Interviewer: The target is an MmcQ/YjbR family DNA-binding protein from Bacteroidota: MTVDDIRSIALKCPHATEDVKWGNDLCFCIAEKMFCVTTLEGEAKTSLKVPDDKFEELCQRPGFIPAPYMARNKWVLIDNSAKLSGKELEGLIKKSYELVKAKLPKKLQEKLK

The starting binder is a nanobody of 123 residues: DVQLVESGGGLVQPGGSLRLSCAASGFTDNIAIMSWFRQAPGKEREFIGAIFWEGGRTYYADSEKGRFTISRDNSKNTLYLQMNSLRPEDTAVYYCAADEQLGNPTGSSYDYWGQGTLVTVSS

Predicted structure:
Amino acid sequence: MTVDDIRSIALKCPHATEDVKWGNDLCFCIAEKMFCVTTLEGEAKTSLKVPDDKFEELCQRPGFIPAPYMARNKWVLIDNSAKLSGKELEGLIKKSYELVKAKLPKKLQEKLK
Amino acid sequence: DVQLVESGGGLVQPGGSLRLSCAASGFTDNIAIMSWFRQAPGKEREFIGAIFWEGGRTYYADSEKGRFTISRDNSKNTLYLQMNSLRPEDTAVYYCAADEQLGNPTGSSYDYWGQGTLVTVSS
């Protein structure tokens, strides 16, 4: 997976924005809340939120670990050793978007369709 | 929901030190990050720094000159701001903020905010 692959998928999410934050990370946000983060330096690594009931299962896969500093919030870090299809990657990114959007204030969620 | 209460503000002479506290209570299990902001009279609210609750990694505003240190105590769900070498321009209301979902650290999108504690630096 490449940064361009991640970017292409994340920006298809309605109202998604991108910015460089936290030094040198490319961050994809909905209403200023991050749902997908990928490193711009060195080996590409991508972090995203997963469903609570899938977290442990995903972290057992090669190339998936609990995200540093965000594991208790059920974020995983995916590195280049991970074996996943482009379709599975798209599914993970879209699901992260949906999980983050669902936690926004209800009034704001309605504005974002 | 989460409630945040700052304490430790007060009057201090230039060159002095203060340690501010922010106690978090309620449903705190999902807090990802906590931050300190300040607002001087007539000025915009200013980001000071943040700490990731898991692991304790800190991030400070570029304008921070190393006089302030952020720390936390997991067992007490409490955020701290140690302020040293205080100057009159540090006079402000100091706020803590918390997010369950990460966003722009310098912005106003944090989920929870305290009421603030006043710090006055004056001779």
């Amino acid at each position: 997976m490449t940064v361009d692959d991640i970017r292409s998928i994340a920006l298809k999410c309605p109202h998604a924005t991108e910015d460089v934050k936290w030094g040198n990370d490319l961050c994809f946000c909905i209403a200023e809340k991050m749902f997908c983060v990928t490193t711009l330096e060195g080996e590409a690594k991508t972090s995203l939120k997963v469903p609570d009931d899938k977290f442990e299962e995903l972290c057992q896969r090669p190339g998936f670990i609990p995200a540093p500093y965000m594991a208790r919030n059920k974020w995983v870090l995916i590195d280049n050793s991970a074996k996943l299809s482009g379709k599975e990657l798209e599914g993970l990114i879209k699901k992260s978007y949906e999980l983050v959007k669902a936690k926004l204030p209800k009034k704001l969620q309605e504005k974002l369709k | 929901d989460v409630q945040l209460v700052e304490s430790g503000g007060g009057l201090v002479q230039p060159g002095g030190s203060l340690r501010l506290s922010c106690a978090a209570s309620g449903f705190t299990d999902n807090i990802a990050i906590m931050s300190w902001f300040r607002q001087a009279p007539g000025k915009e609210r200013e980001f000071i720094g943040a700490i990731f609750w898991e692991g304790g990694r800190t991030y400070y505003a570029d304008s921070e000159k190393g006089r302030f240190t952020i720390s936390r105590d997991n067992s007490k769900n409490t955020l701290y701001l140690q302020m040293n070498s205080l100057r009159p321009e540090d006079t402000a209301v100091y706020y803590c903020a918390a997010d369950e979902q990460l966003g722009n650290p310098t912005g106003s999108s944090y989920d929870y905010w305290g009421q603030g504690t006043l710090v006055t630096v004056s001779s």

Where do they meet?

Designer: Mostly on the target's loops and strands. The binder's CDR1 hydrogen-bonds through its backbone to target R72 and N73, and CDR2 lies against target W22 and Y69. CDR3 reaches target M34 and M70, forms salt bridges with target K33, and touches a helix at target V100 and K103. Numbering runs sequentially along each chain, with no antibody scheme. The structures are computed, and every effect comes from comparing predicted interfaces rather than from measurement.

Interviewer: What is the expected affinity change in the first trial, F52Y?

Designer: A decrease. This CDR2 phenylalanine rests against target W22 and Y69. Tyrosine stays on W22 and hydrogen-bonds to it, but leaves Y69. Binder I33 also loses target W22, while binder S109 gains a hydrogen bond to target E32. The hydroxyl seems to fit poorly against the two aromatic rings.

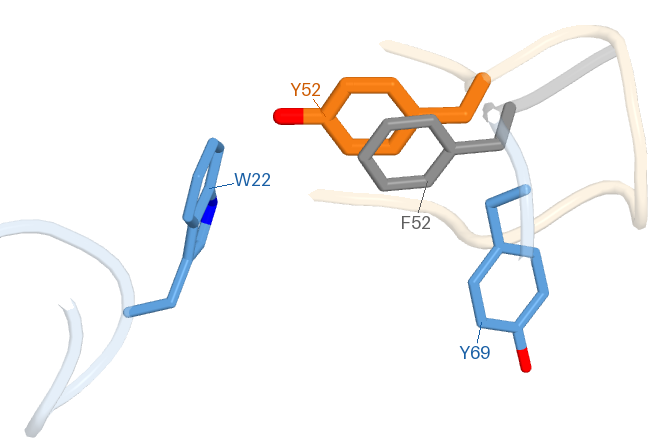
F52Y beside target W22 and Y69, with the old side chain gray, the new one orange and target residues blue. Only one of the repeated predictions is pictured each time, with dashes for its possible hydrogen bonds; the description keeps to bonds found in a majority of the models.

Interviewer: Would D99E bind any differently from the starting design?

Designer: Yes, far more weakly, the prediction says. The CDR3 aspartate forms a salt bridge with target K33, and glutamate yields no reliable binding arrangement. The charge is unchanged, so the extra length may be the problem.

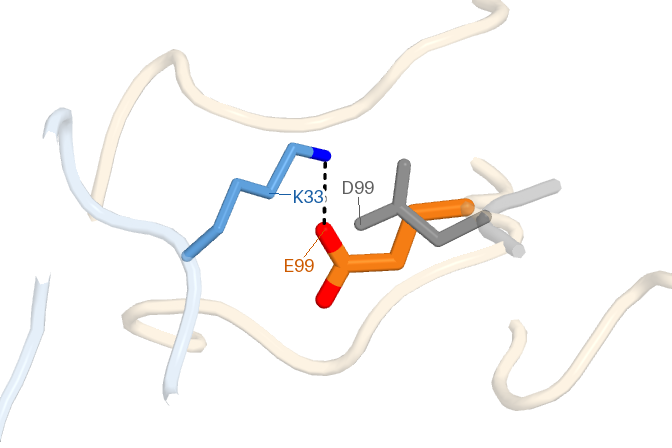
D99E with target K33.

Interviewer: Would G103D be worth keeping?

Designer: No, predicted binding declines. The CDR3 glycine only grazes the target. Aspartate makes a salt bridge with target K33, and neighbouring binder residues gain contacts, but binder A32, I33 and Q101 lose their packing on target M70, W22 and K33, respectively. The gains apparently fail to pay for the rearrangement.

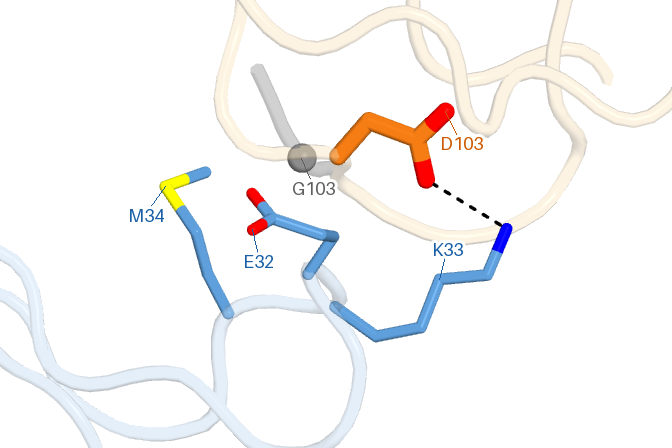
G103D with target E32, K33 and M34.

Interviewer: How is affinity expected to change with R57Y?

Designer: Hardly at all. Arginine and tyrosine both lean on target Y69 from this CDR2 position, which suggests the contact needs no positive charge. Binder F52 picks up target M70 without evident benefit.

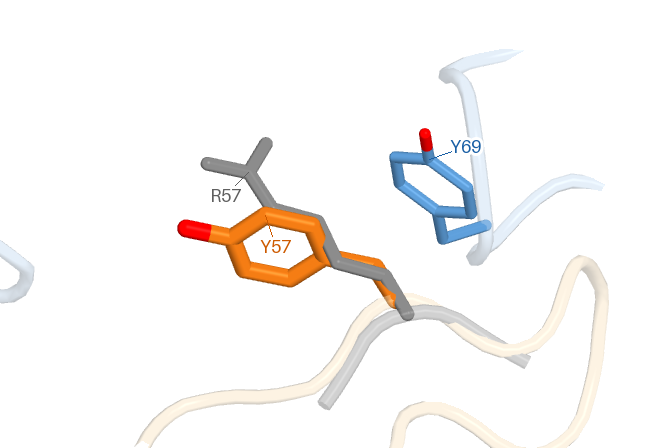
R57Y with target Y69.

Interviewer: Does G55E make a difference to binding?

Designer: Yes, it is modelled as weaker. Glutamate settles against target Y69, which the CDR2 glycine only brushed. Next door, binder E54 gains a salt bridge with target R72 but loses its packing on target Y69 and A71 and its hydrogen bond to the A71 backbone. The new side chain may displace a better-placed neighbour.

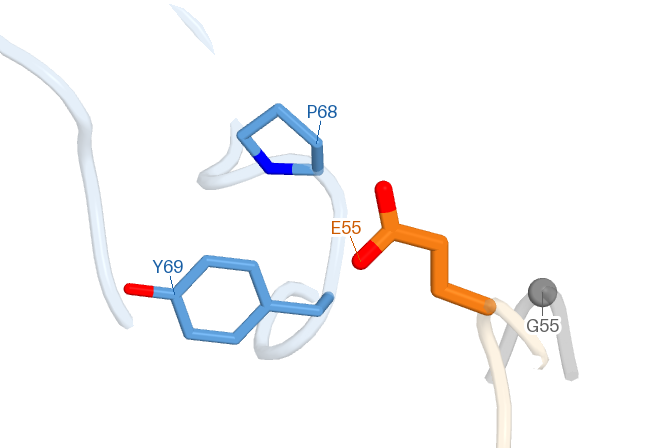
G55E with target P68 and Y69.

Interviewer: Is N104D worth adopting?

Designer: Yes, predicted binding improves, and this becomes the current lead. The CDR3 asparagine scarcely reaches target K21 and E32, whereas aspartate sits against K21. A negative charge of nearly the same size plausibly suits that lysine.

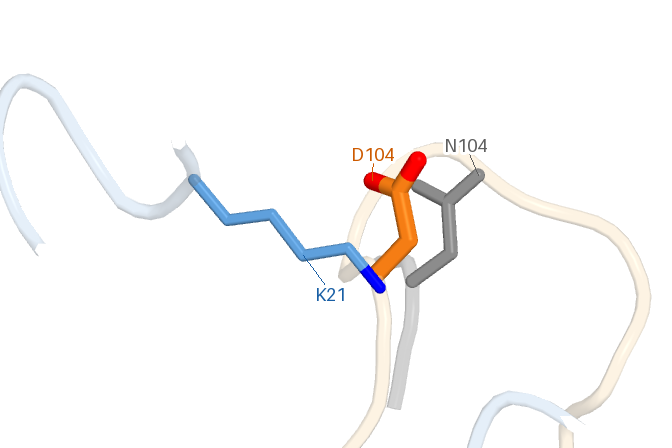
N104D with target K21.

Interviewer: What affinity change is expected from adding T28I to that lead?

Designer: None to speak of, so it is left out. The CDR1 threonine makes a backbone hydrogen bond to target R72, and isoleucine only skims that residue. This particular bond appears dispensable.

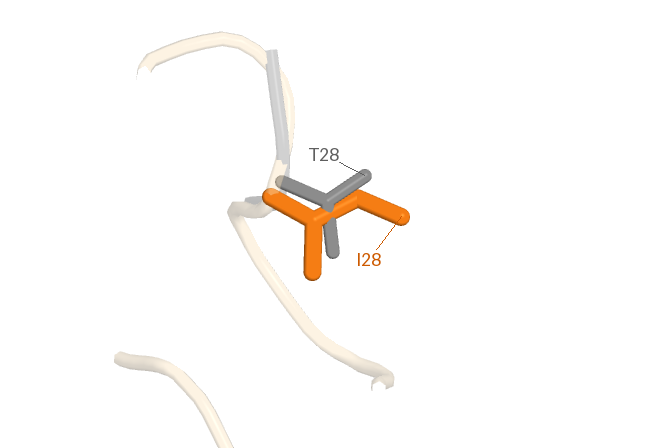
T28I, with no target residue close enough to be drawn.

Interviewer: Would P105M bind differently from the current lead?

Designer: No, essentially the same in the prediction. The CDR3 proline rests on target W22, while methionine finds no lasting contact. Binder Q101 gains a backbone hydrogen bond to target K33, which might offset the loss. Proline stays.

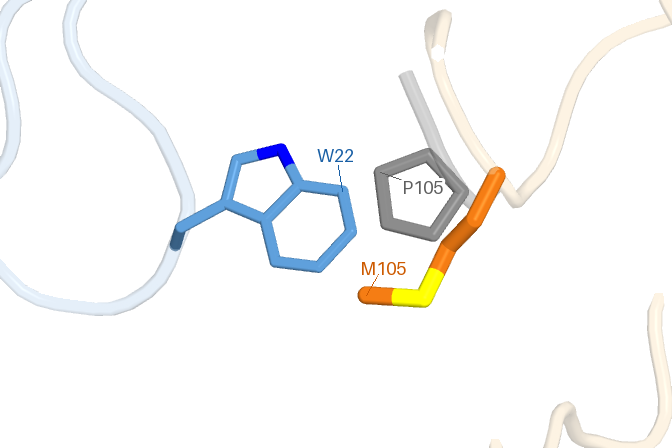
P105M with target W22.

Interviewer: Would F52R be a mutation to keep?

Designer: No, computed binding falls sharply. Phenylalanine lies against target W22 and Y69, but with arginine the binder cannot be placed with confidence. A flexible, charged side chain is probably a poor substitute on this aromatic surface.

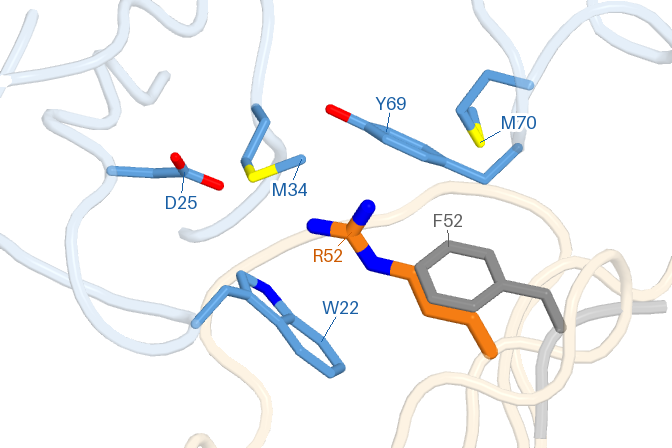
F52R with target W22, D25, M34, Y69 and M70.

Interviewer: What is the expected affinity change for G103L?

Designer: A large increase, and the current lead now carries G103L/N104D. Glycine and leucine both make a backbone hydrogen bond to target W22, so the gains lie elsewhere. Binder L102 now nestles against target W22 and W75, and binder E100 adds a backbone hydrogen bond to target N73. Leucine may steady CDR3 in a favorable shape. Simply replacing glycine seems insufficient, since aspartate here hurt the starting design.

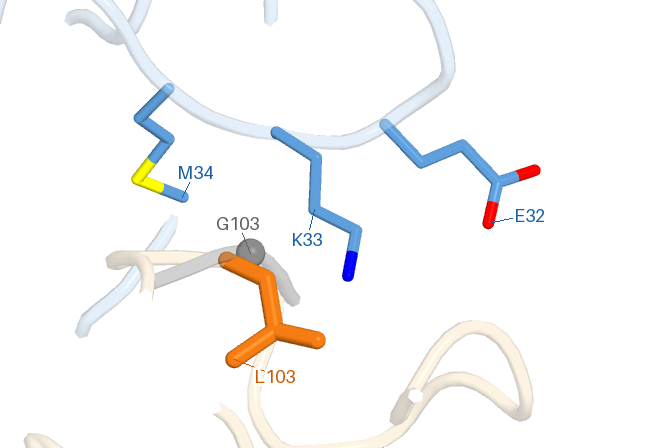
G103L with target E32, K33 and M34.

Interviewer: Does A32S alter how that lead binds?

Designer: Not appreciably in predicted strength, so alanine stays. Either residue touches target M70 from CDR1. Binder I33 and F52 lose their packing on target W22, and binder L103 loses its hydrogen bond there. The contacts don't explain why that costs so little.

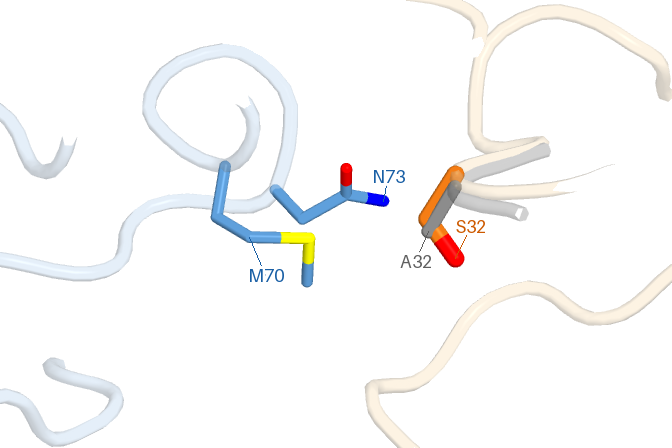
A32S with target M70 and N73.

Interviewer: Would Q101E be worth carrying forward?

Designer: No, predicted binding declines steeply. The CDR3 glutamine lies against target K33, V100 and K103 and hydrogen-bonds to the V100 backbone. Glutamate keeps K33 and forms a salt bridge with target K49, but gives up the helix. Glutamine's amide can donate a hydrogen bond to a backbone carbonyl and a carboxylate cannot, which may account for the loss.

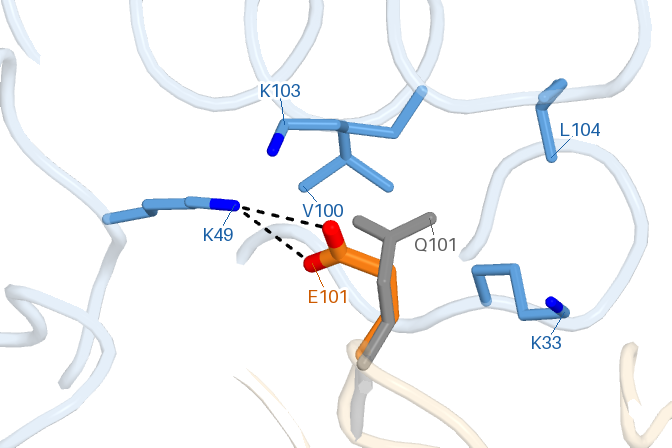
Q101E with target K33, K49, V100, K103 and L104.

Interviewer: What is L102D expected to do to affinity?

Designer: Lower it greatly. This CDR3 leucine sits among target W22, M34, M70 and W75, with a backbone-to-backbone hydrogen bond to M34. Aspartate leaves no trustworthy picture of the complex. Burying a charge among those hydrophobic side chains is likely to be costly.

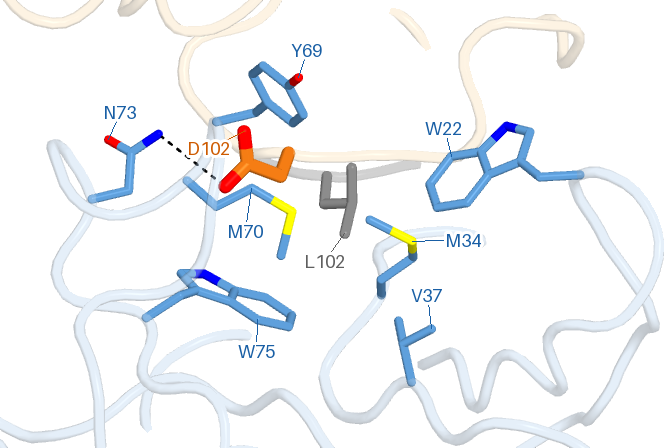
L102D with target W22, M34, V37, Y69, M70, N73 and W75.

Interviewer: Would D104R bind any differently from the current lead?

Designer: Yes, much more weakly, as modelled. In this lead the aspartate both touches target K21 and forms a salt bridge with it. Arginine instead pairs with target D19 and contacts target C29 and E32. Binder R57 gains a salt bridge with target D25, but binder A32 and F52 lose target M70, and binder Q101 loses its hydrogen bond to target V100. Together with the gain from N104D, this suggests the position works best with a negative charge facing target K21.

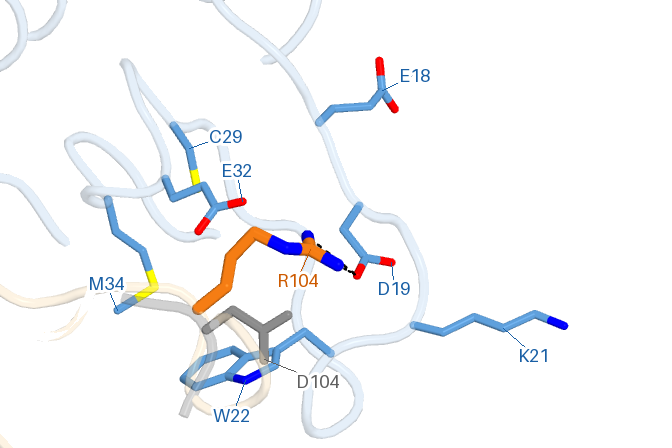
D104R with nearby target residues including D19, K21, C29 and E32.

Interviewer: Is F52S worth keeping for binding?

Designer: No, the prediction is far worse. Phenylalanine in this lead spans target W22, Y69 and M70, while serine hardly reaches the first two. Binder E54 loses its hold on target A71, and binder E100 its bond to target N73, though binder D104 gains a backbone bond with target E32. With tyrosine and arginine also unfavorable, the position seems to need a large, fully nonpolar side chain.

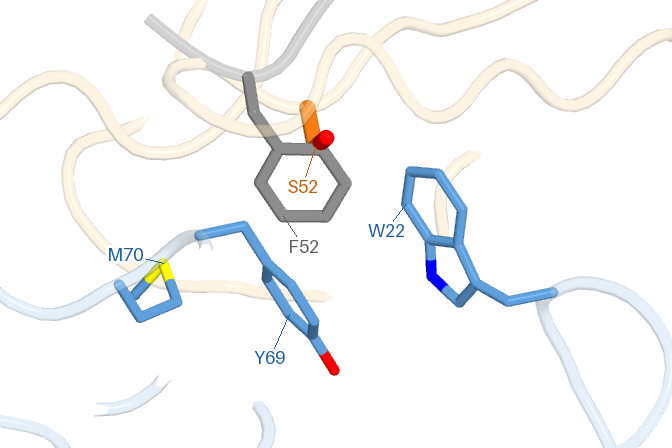
F52S with target W22, Y69 and M70.

Interviewer: What affinity change is predicted for R57K?

Designer: Next to none, and arginine stays. Lysine rests on target Y69 just as arginine and tyrosine do, so several sizeable side chains can apparently supply this contact.

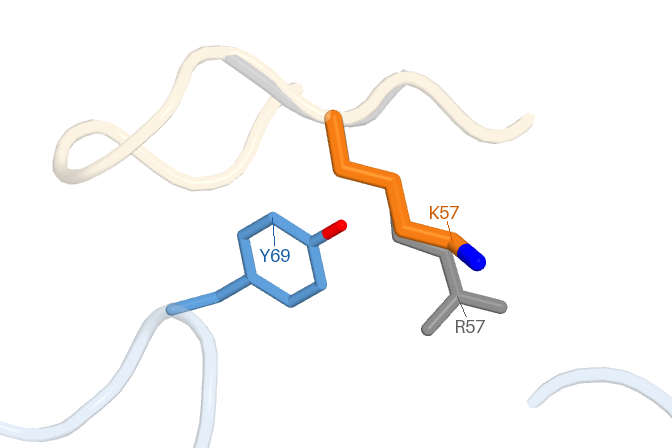
R57K with target Y69.

Interviewer: Would A32N change how the current lead binds?

Designer: Yes, it is predicted to bind far more weakly. Asparagine keeps alanine's contact with target M70, but binder F52 loses target Y69 and M70, and binder I33 loses target W22. That I33 contact also vanished with serine at little cost, so the likelier cause is the larger side chain unsettling F52.

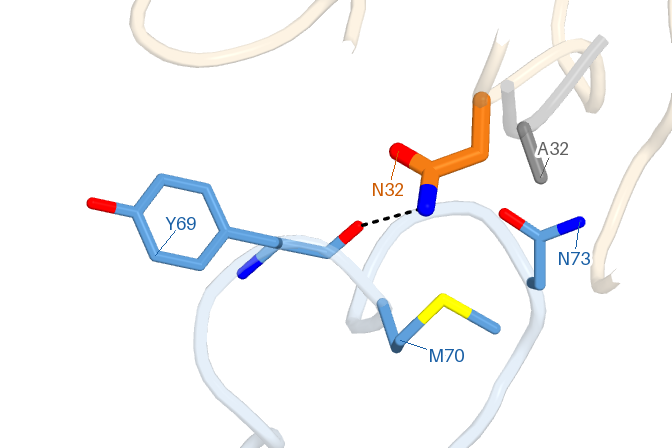
A32N with target Y69, M70 and N73.

Interviewer: Which design comes out best overall?

Designer: G103L/N104D, with a confidently modelled interface and far better predicted binding than the start: DVQLVESGGGLVQPGGSLRLSCAASGFTDNIAIMSWFRQAPGKEREFIGAIFWEGGRTYYADSEKGRFTISRDNSKNTLYLQMNSLRPEDTAVYYCAADEQLLDPTGSSYDYWGQGTLVTVSS

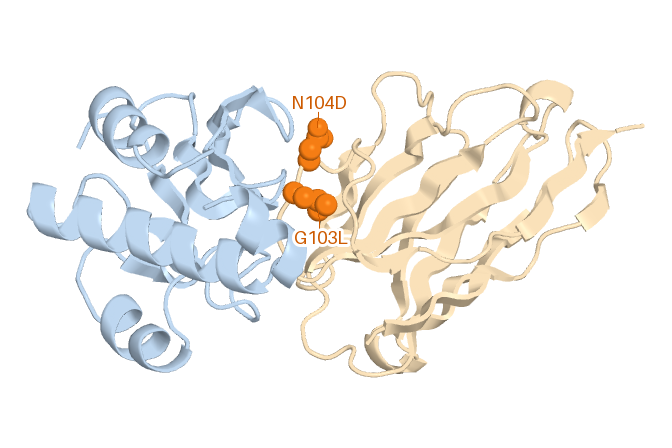
The whole final complex, with the target pale blue, the binder pale orange and the G103L/N104D side chains as orange spheres.

Interviewer: What does this target want from a binder?

Designer: The predictions favor a hydrophobic centre, with binder F52 against target W22, Y69 and M70, and binder L102 among target W22, M34, M70 and W75. Leucine at binder position 103 appears to help seat L102. Around that centre they favor specific polar partners: aspartate at binder 99 for target K33, aspartate at binder 104 for target K21, and glutamine at binder 101 for the helix backbone at target V100. Binder position 32 does best small, as alanine or serine, and 55 does better as glycine than glutamate. Binder positions 28, 57 and 105 tolerate the mutations tried.

On the binder, the predictions argue against polar or charged groups at 52, acids at 101 through 103, a longer acid at 99 and a positive charge at 104. They also caution against judging a mutation by a new salt bridge, since several variants gain one while losing established contacts and are predicted to bind more weakly.